# Shaping a nanobody against a cyclic-phosphate processing receiver domain

A tyrosine on a helix, just ahead of a short loop, marks this site on a cyclic-phosphate processing receiver domain-containing protein from Flavobacteriaceae. The binder is a nanobody (VHH). All structures and outcomes here are computed, and none rests on measured affinity.

Target sequence: MKKLFLDDVRTIDMIYDKSMESEFDIVRTFDEFVAYINKNGLPNYISFDNDLGLGEDGKIAPDGLAAAKWLVYESGLDLKDLEFYVHSANPVAAEQIKGLLTNYIKHLKATE

Starting nanobody: EVQLVESGGGLVQAGGSLRLSCAASGRLSSTHSTGWFRQAPGKERTFVARILFFGDITYYADSVKGRFTISRDNAKNTVYLQMNSLKPEDTAIYYCAAGRPSSNEKYYKYWGQGTQVTVSS

The two are predicted to dock like this:
């Protein structure tokens, strides 16, 4: 299973060592993120941006927090062993994504 | 294992109200989402409402928003579905289900036997 990188514009080597480029698949939007996971299952590692730019309608697109919320609240997937990193430079958004996933995974492990 | 027992179904006139109960017992550690699905005669089973143990967040199908309310009593391990302003198209067998957070029934491992709700015009 490849790692997954969610970012509307950046490439792997802007965040990770260039040698790691082949370890990732890239998705550029919330919809692509959902479609990728529905097709391929949950990756073992996900790297999240938050700001995913504008949609085709010119409005702000669903962001990385929306993707994290989809995983927790709708996907039905077992996230207990998921590893992740938030590569967003926005410290508020990064903490929101990290907090949601960390707290939910802690919840899953505590209810075993 | 988890056992779910529904109650509260019956016959009611259009515009009326009914409250369904789903009592859970057994090993509840895997019940991260508890909800209701319904199946009308000759139709596929469809999502109605769910409540998540993590954060007590609720979700509703568009067809029932504003009319149905799902709630949980943790002391009794019971989930309720308050159904108001009932319509003939709400007639169905209502199933309680427990599993992982989703509106998709495939993520629900445990199911009750169902309770009939009939709404007469």
């Amino acid at each position: 299973m490849k790692k997954l990188f969610l970012d509307d514009v950046r490439t792997i080597d802007m965040i990770y060592d260039k040698s790691m480029e082949s370890e990732f698949d890239i998705v550029r939007t919330f919809d692509e993120f959902v479609a990728y996971i529905n097709k391929n299952g949950l990756p073992n590692y996900i790297s999240f941006d938050n700001d995913l730019g504008l949609g085709e309608d010119g409005k702000i697109a669903p962001d990385g927090l929306a993707a994290a919320k989809w995983l927790v609240y709708e996907s039905g997937l077992d996230l207990k062993d998921l590893e992740f990193y938030v590569h967003s430079a926005n410290p508020v958004a990064a903490e929101q994504i990290k907090g949601l996933l960390t707290n939910y995974i802690k919840h899953l492990k505590a209810t075993e | 294992e988890v056992q779910l027992v529904e109650s509260g179904g019956g016959l009611v006139q259009a515009g009326g109200s009914l409250r369904l109960s789903c009592a859970a017992s057994g090993r509840l550690s895997s019940t991260h989402s508890t909800g209701w699905f319904r199946q009308a005669p000759g139709k596929e089973r469809t999502f109605v409402a769910r409540i998540l143990f993590f954060g007590d967040i609720t979700y509703y199908a568009d067809s029932v928003k504003g009319r149905f309310t799902i709630s949980r009593d943790n002391a009794k391990n019971t989930v309720y579905l308050q159904m108001n302003s009932l319509k003939p198209e709400d007639t169905a067998i209502y199933y309680c289900a427990a599993g992982r957070p989703s509106s998709n029934e495939k993520y629900y491992k445990y199911w009750g036997q169902g309770t009939q709700v009939t709404v007469s015009s």

Numbering is sequential along each chain, with no antibody scheme. The binder's CDR2 meets that tyrosine, target Y73, and a second helix carrying target N103, Y104 and H107. CDR3 follows target E74 into the loop at G76, while CDR1 touches target L108.

Every change is in the binder. Each round is compared with the working design, the best so far.

## Round 1

Can I order G55D+Y107K without worrying about losing binding? Binder G55 in CDR2 has no steady contact, and Y107 in CDR3 rests on target G76.

Prediction: Yes, binding should improve, and this becomes the working design.

D55 hydrogen-bonds to target Y73, and K107 still covers G76. Binder R100 trades its hydrogen bond to the G76 backbone for packing and a salt bridge with target D78, while binder F54 leaves target V72. The new polar contacts may explain the gain, though neither change is tested alone.

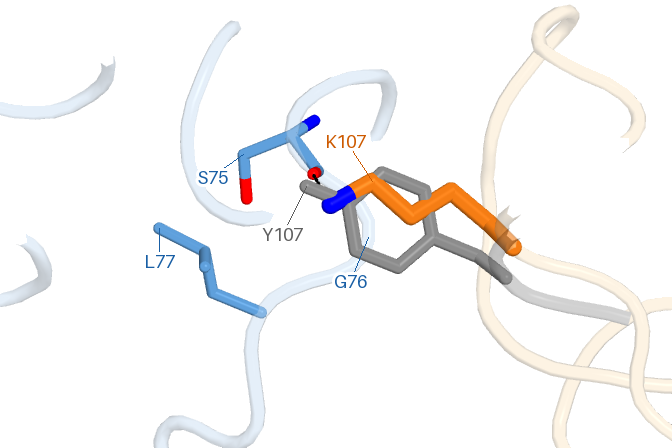
Y107K near target S75, G76 and L77, with the old side chain gray, the new one orange and target residues blue. Dashes in these pictures mark polar contacts in a single prediction; a bond that most other predictions lack is treated as absent in the text.

## Round 2

Is binding worse or better with R50Y+S102T? Binder R50 in CDR2 forms a salt bridge with target E74 and a hydrogen bond to the Y73 backbone. S102 in CDR3 bonds to the E74 backbone.

Prediction: Much worse.

The model finds no reliable placement. Tyrosine cannot supply arginine's charge, and threonine's extra methyl may crowd the backbone, so either could contribute.

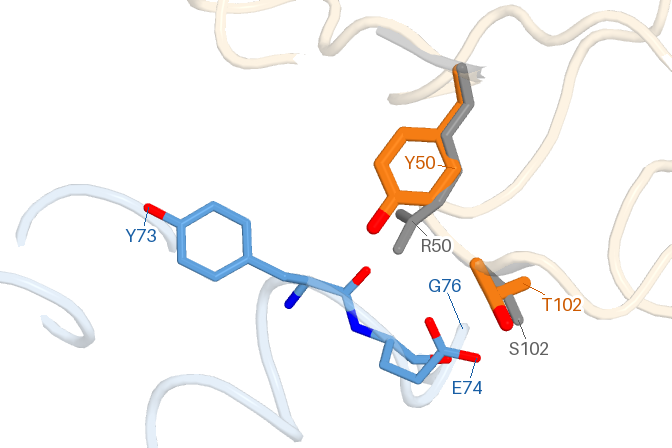
R50Y+S102T overlaid on the earlier design's pose, near target Y73, E74 and G76.

## Round 3

Is the R100S+P101A variant a stronger binder? In CDR3, R100 lies against target G76 and D78, pairing with the latter's charge. P101 touches target Y73 and makes a backbone-to-backbone hydrogen bond with G76.

Prediction: No, it is far weaker.

S100 touches and bonds to G76 but misses D78. A101 keeps the backbone bond but loses Y73. Smaller side chains cover less surface, and removing proline probably loosens the loop.

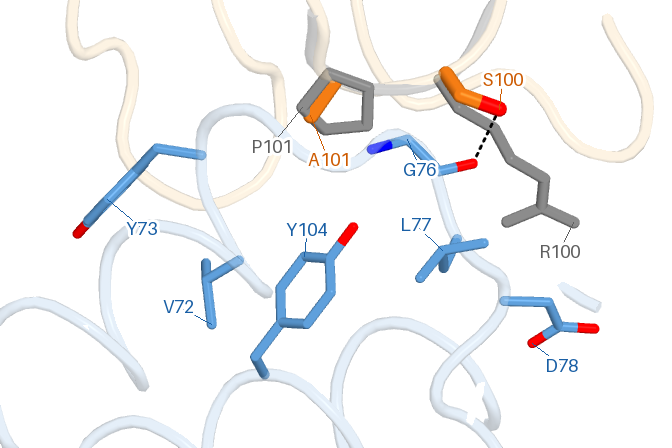
R100S+P101A near target Y73, G76 and D78.

## Round 4

Does L52R+D55G improve complementarity at the interface? In CDR2, L52 packs against target Y73 and D55 hydrogen-bonds to it.

Prediction: No, binding worsens sharply.

The docking becomes uncertain. A long, charged arginine may fit poorly against the ring, and glycine has no side chain to bond with it.

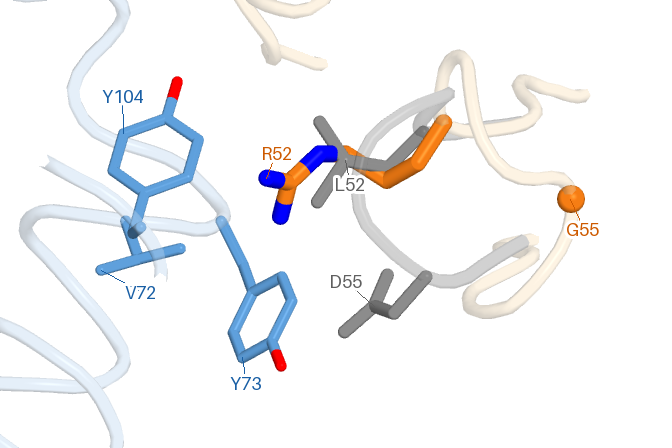
L52R+D55G overlaid on the earlier design's pose, near target V72, Y73 and Y104.

## Round 5

How would R50N+F53I change the binder's engagement? R50 holds target E74 and the Y73 backbone, while F53 in CDR2 only grazes target H107.

Prediction: It greatly weakens engagement.

No dependable complex emerges. Short, neutral asparagine is the likelier cause, since R50 has more contact to lose, but F53I cannot be excluded.

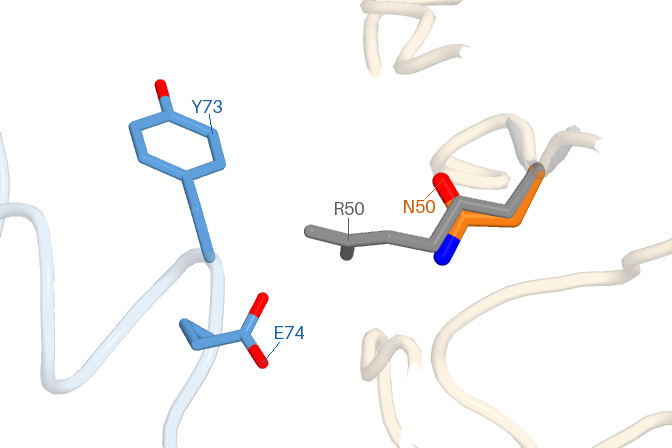
R50N overlaid on the earlier design's pose, near target Y73 and E74.

## Round 6

Should I prioritize F53H+K107W when choosing binders to make? Binder F53 brushes target H107, and binder K107 sits on target G76.

Prediction: No, deprioritize it; binding falls steeply.

H53 makes no lasting contact. W107 covers target G76 and L77 and bonds to the S75 backbone. Binder R100 regains its G76 hydrogen bond but loses the D78 salt bridge. The bulky indole may disturb CDR3, though the contacts alone do not explain so large a drop.

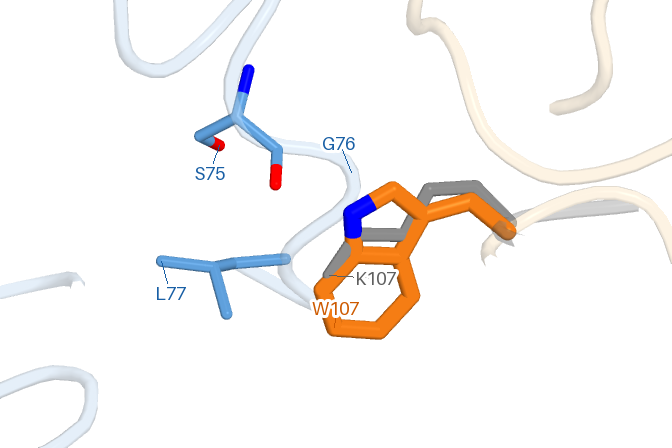
K107W near target S75, G76 and L77.

## Round 7

Can I order D56N+S103N without risking binding? Binder D56 in CDR2 has no regular target partner, and S103 in CDR3 hydrogen-bonds through its backbone to target E74.

Prediction: No, binding likely drops a long way.

Neither asparagine holds a contact, and binder R50 loses its salt bridge with E74. The larger side chain at binder position 103 may unsettle the polar network around that glutamate.

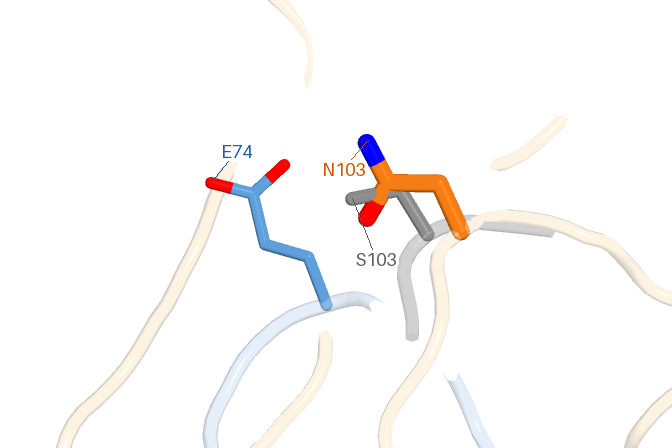
S103N near target E74.

## Round 8

Is binding worse or better with T31A+R100L? T31 in CDR1 makes no steady contact. R100 touches target G76 and D78, forming a salt bridge with D78.

Prediction: Better, and both changes enter the working design.

Binder L100 gives up the salt bridge but spans target G76, L77 and D78. A31 stays out of contact, while neighboring H32 gains a hydrogen bond to target T111. Nonpolar packing may be worth more here than a charge pair, although T31A could help indirectly.

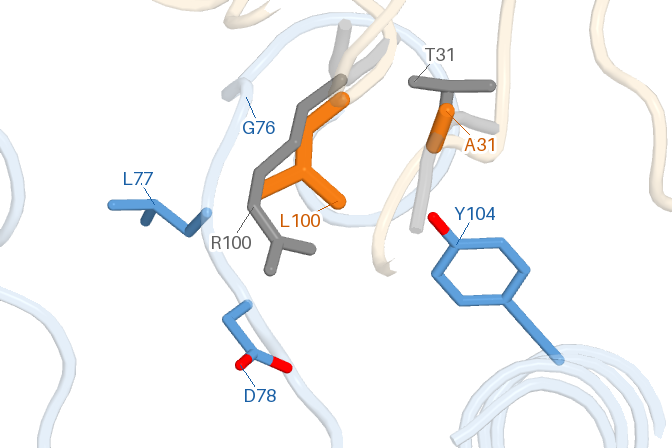
T31A+R100L with target G76, L77, D78 and Y104.

## Round 9

Is the F54I+K107L variant a stronger binder? F54 in CDR2 lies against target N103, Y104 and H107, and binder K107 touches target G76.

Prediction: No, it is much weaker.

The binding pose is no longer well defined. Both replacements are hydrophobic, so that property alone seems insufficient. The helix may need phenylalanine's flat ring, or CDR3 may miss its lysine.

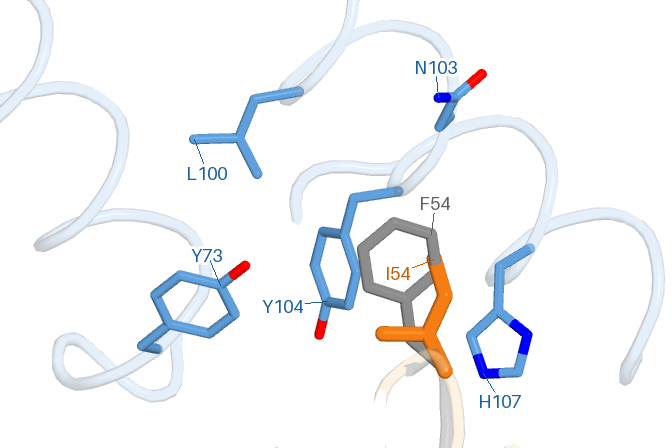
F54I near target N103, Y104 and H107.

## Round 10

Does L52Y+Y59L improve the fit to the target? L52 and Y59, both in CDR2, press against target Y73.

Prediction: No, binding worsens greatly.

Y52 still touches Y73, but L59 does not, and binder I57 and R50 lose it too. Binder F54 reaches target L100, S103 gains a backbone-to-backbone bond with target E74, and K107 moves from target G76 to a bond with the S75 backbone. Relocating the aromatic bulk seems to break up the cradle around Y73.

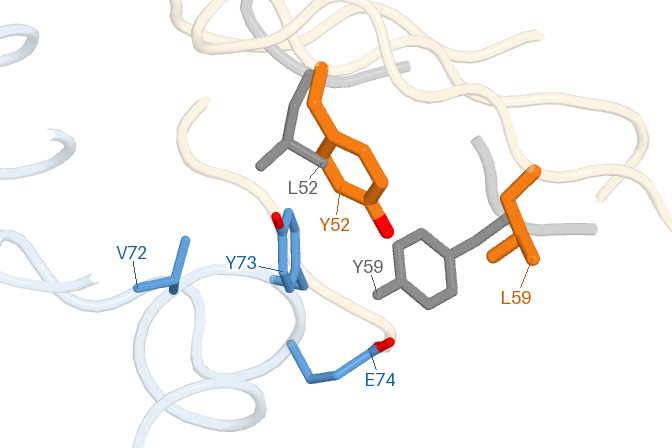
L52Y+Y59L near target V72, Y73 and E74.

## Round 11

How would R50K+F54D change engagement? Binder R50 bonds to target E74 and the Y73 backbone, and F54 covers target N103, Y104 and H107.

Prediction: It weakens engagement severely.

The model cannot settle on an arrangement. Lysine keeps the charge but lacks arginine's forked hydrogen-bonding group. Aspartate would put a charge where a ring sits, which is probably costly.

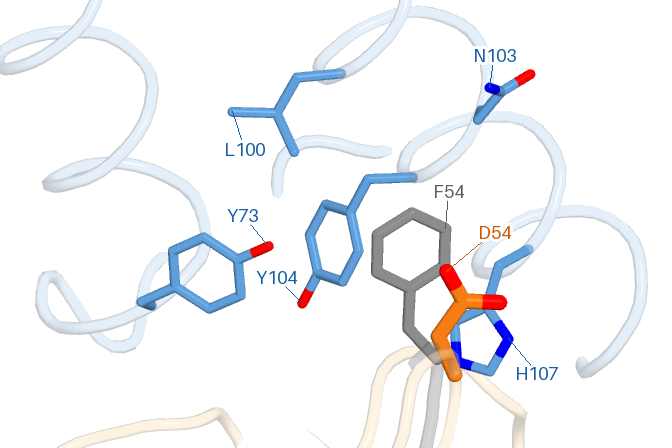
F54D overlaid on the earlier design's pose, near target N103, Y104 and H107.

## Round 12

Should I prioritize F54P+Y59W? Binder F54 rests on target N103, Y104 and H107, and Y59 on target Y73.

Prediction: No, move it down the list; binding falls sharply.

P54 touches only H107, while W59 stays on Y73. The hydrogen bonds from binder H32 to target T111 and binder D55 to Y73 disappear. Proline likely covers too little of the helix and may distort CDR2.

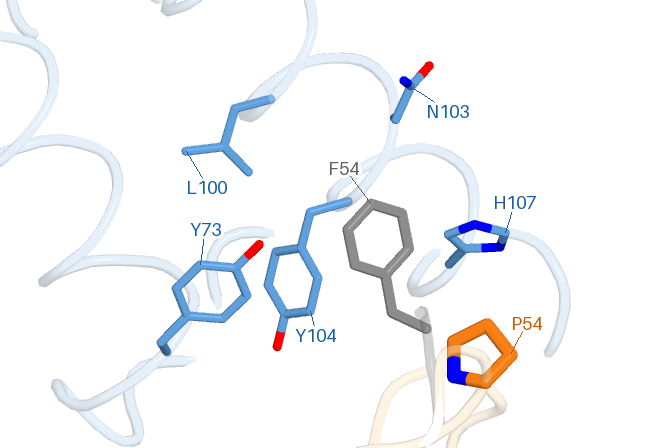
F54P near target N103, Y104 and H107.

## Round 13

Can I order F54R+Y59S and expect to keep binding? These binder rings contact the target's N103–H107 stretch and Y73, respectively.

Prediction: No, binding likely drops heavily.

No convincing pose remains. Flexible arginine and small serine probably cannot replace the aromatic packing. Every F54 replacement so far fares badly, though always alongside another change.

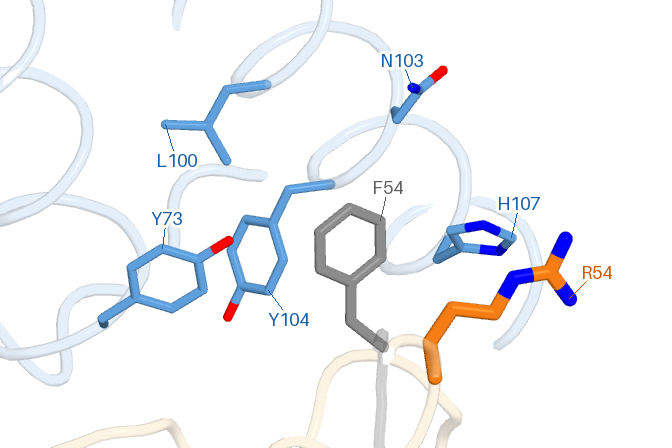
F54R near target N103, Y104 and H107.

## Round 14

Is binding worse or better with D55G+K107Y? Binder D55 hydrogen-bonds to target Y73, and K107 lies on target G76.

Prediction: Far worse.

This reverses round 1. G55 loses Y73, Y107 keeps G76, and binder F54 returns to target V72. Binder H32 loses its bond to target T111. The result supports D55 and K107 as a pair without separating their contributions.

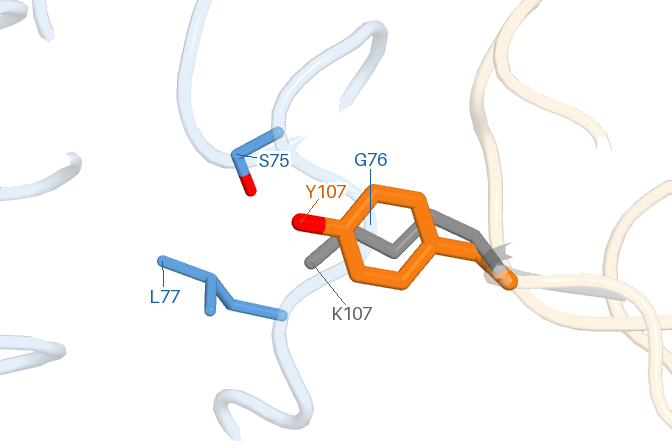
K107Y near target S75, G76 and L77.

## Round 15

Is the L52V+P101Y variant a stronger binder? Binder L52 and P101 both touch target Y73, and the P101 backbone bonds to target G76.

Prediction: No, it is weaker by a wide margin.

The nanobody cannot be placed with confidence. Valine may fall short of Y73, while tyrosine adds bulk and removes proline's restraint on CDR3.

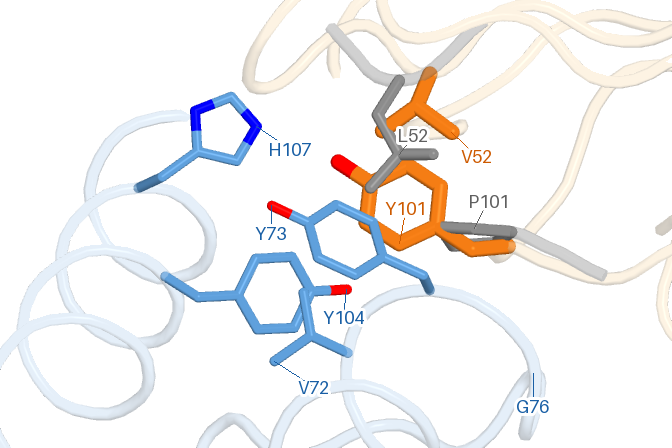
L52V+P101Y near target V72, Y73 and G76.

## Round 16

Does L52I+L100R improve complementarity? Binder L52 meets target Y73, and binder L100 spans target G76, L77 and D78.

Prediction: No, binding worsens.

I52 keeps Y73. R100 touches the same loop residues and restores the D78 salt bridge, but binder H32 loses its bond to target T111. As in round 8, leucine appears preferable, perhaps because arginine is costlier to strip of water. L52I could also contribute.

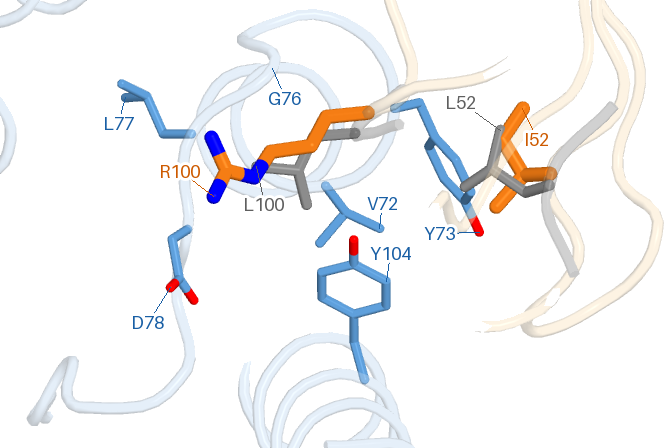
L52I+L100R near target Y73, G76, L77 and D78.

## Round 17

How would L52I+I57S change engagement? L52 and I57 in CDR2 both lean on target Y73.

Prediction: It strengthens engagement, and this becomes the working design.

I52 and S57 both still touch Y73, so the contacts do not explain the gain. L52I is evidently tolerated here, which points toward L100R as the likelier problem in round 16.

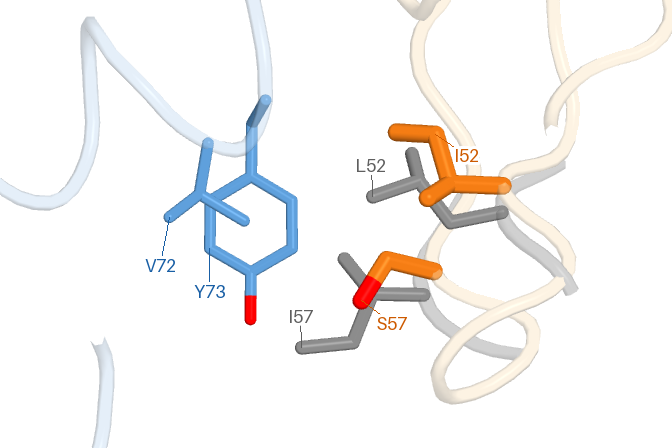
L52I+I57S near target V72 and Y73.

## Round 18

Should I prioritize T34M+T58I? Neither T34 in CDR1 nor T58 in CDR2 consistently touches the target.

Prediction: No particular reason; binding is about the same.

M34 and I58 also stay out of contact, which probably explains the indifference. Neither change is carried forward.

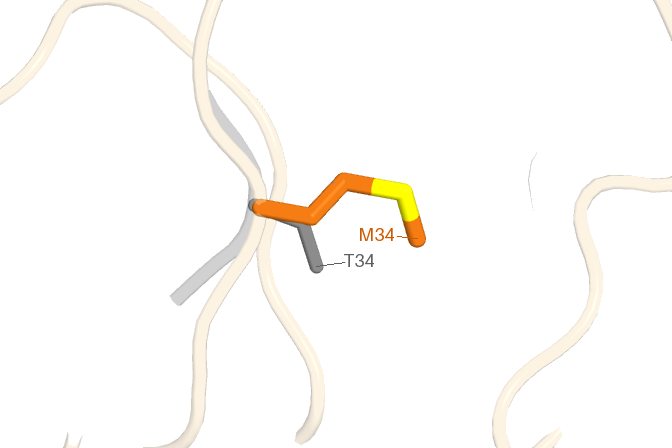
T34M, with no target residue close enough to draw.

## Round 19

Can I order R50S+Y59S without worrying about binding? Binder R50 holds target E74 and the Y73 backbone, and Y59 packs against Y73.

Prediction: No, binding likely drops.

Neither serine keeps a contact, probably because both are too short. The loss is milder than with earlier R50 replacements, though the accompanying change and the working design differ.

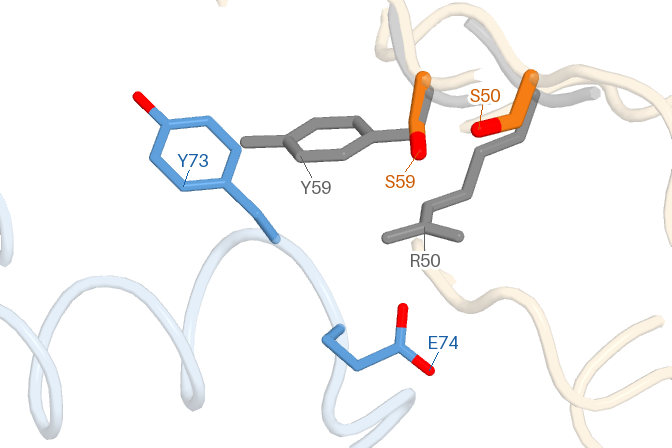
R50S+Y59S near target Y73 and E74.

## What this target wants

The best design comes from round 17 and carries T31A+L52I+G55D+I57S+R100L+Y107K. It is predicted to bind far better than the start, with a confidently modelled interface.

Final nanobody: EVQLVESGGGLVQAGGSLRLSCAASGRLSSAHSTGWFRQAPGKERTFVARIIFFDDSTYYADSVKGRFTISRDNAKNTVYLQMNSLKPEDTAIYYCAAGLPSSNEKKYKYWGQGTQVTVSS

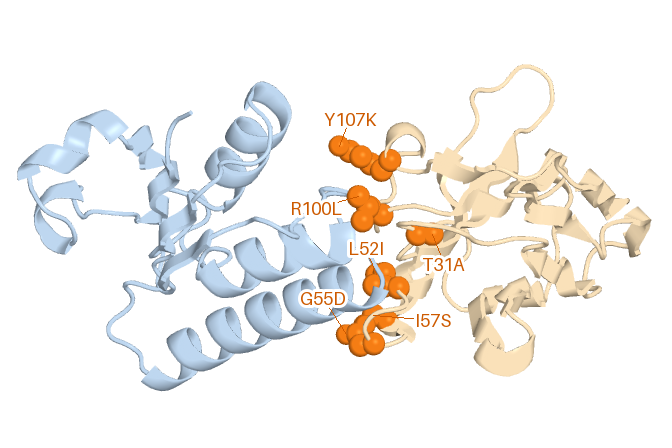
The final complex, with the target pale blue, the binder pale orange and side chains that differ from the start as orange spheres.

The predictions favor surrounding target Y73 with an aliphatic side chain at binder position 52, tyrosine at 59, proline at 101 and a hydrogen-bonding aspartate at 55. Serine suffices at 57. For target E74, they favor binder R50 for the salt bridge and small serines at 102 and 103 for hydrogen bonds.

On the second helix, the favored arrangement puts binder F54's ring across target N103, Y104 and H107, while binder H32 touches L108 and bonds to H107 and T111. Along the target's G76–D78 loop, binder L100 is preferred to a salt-bridging arginine, with K107 beside G76.

The predictions argue against replacing binder R50, F54 or P101, adding charge or bulk at 52, and placing an aromatic ring at 107. Because every round pairs changes, these preferences for single positions remain inferences.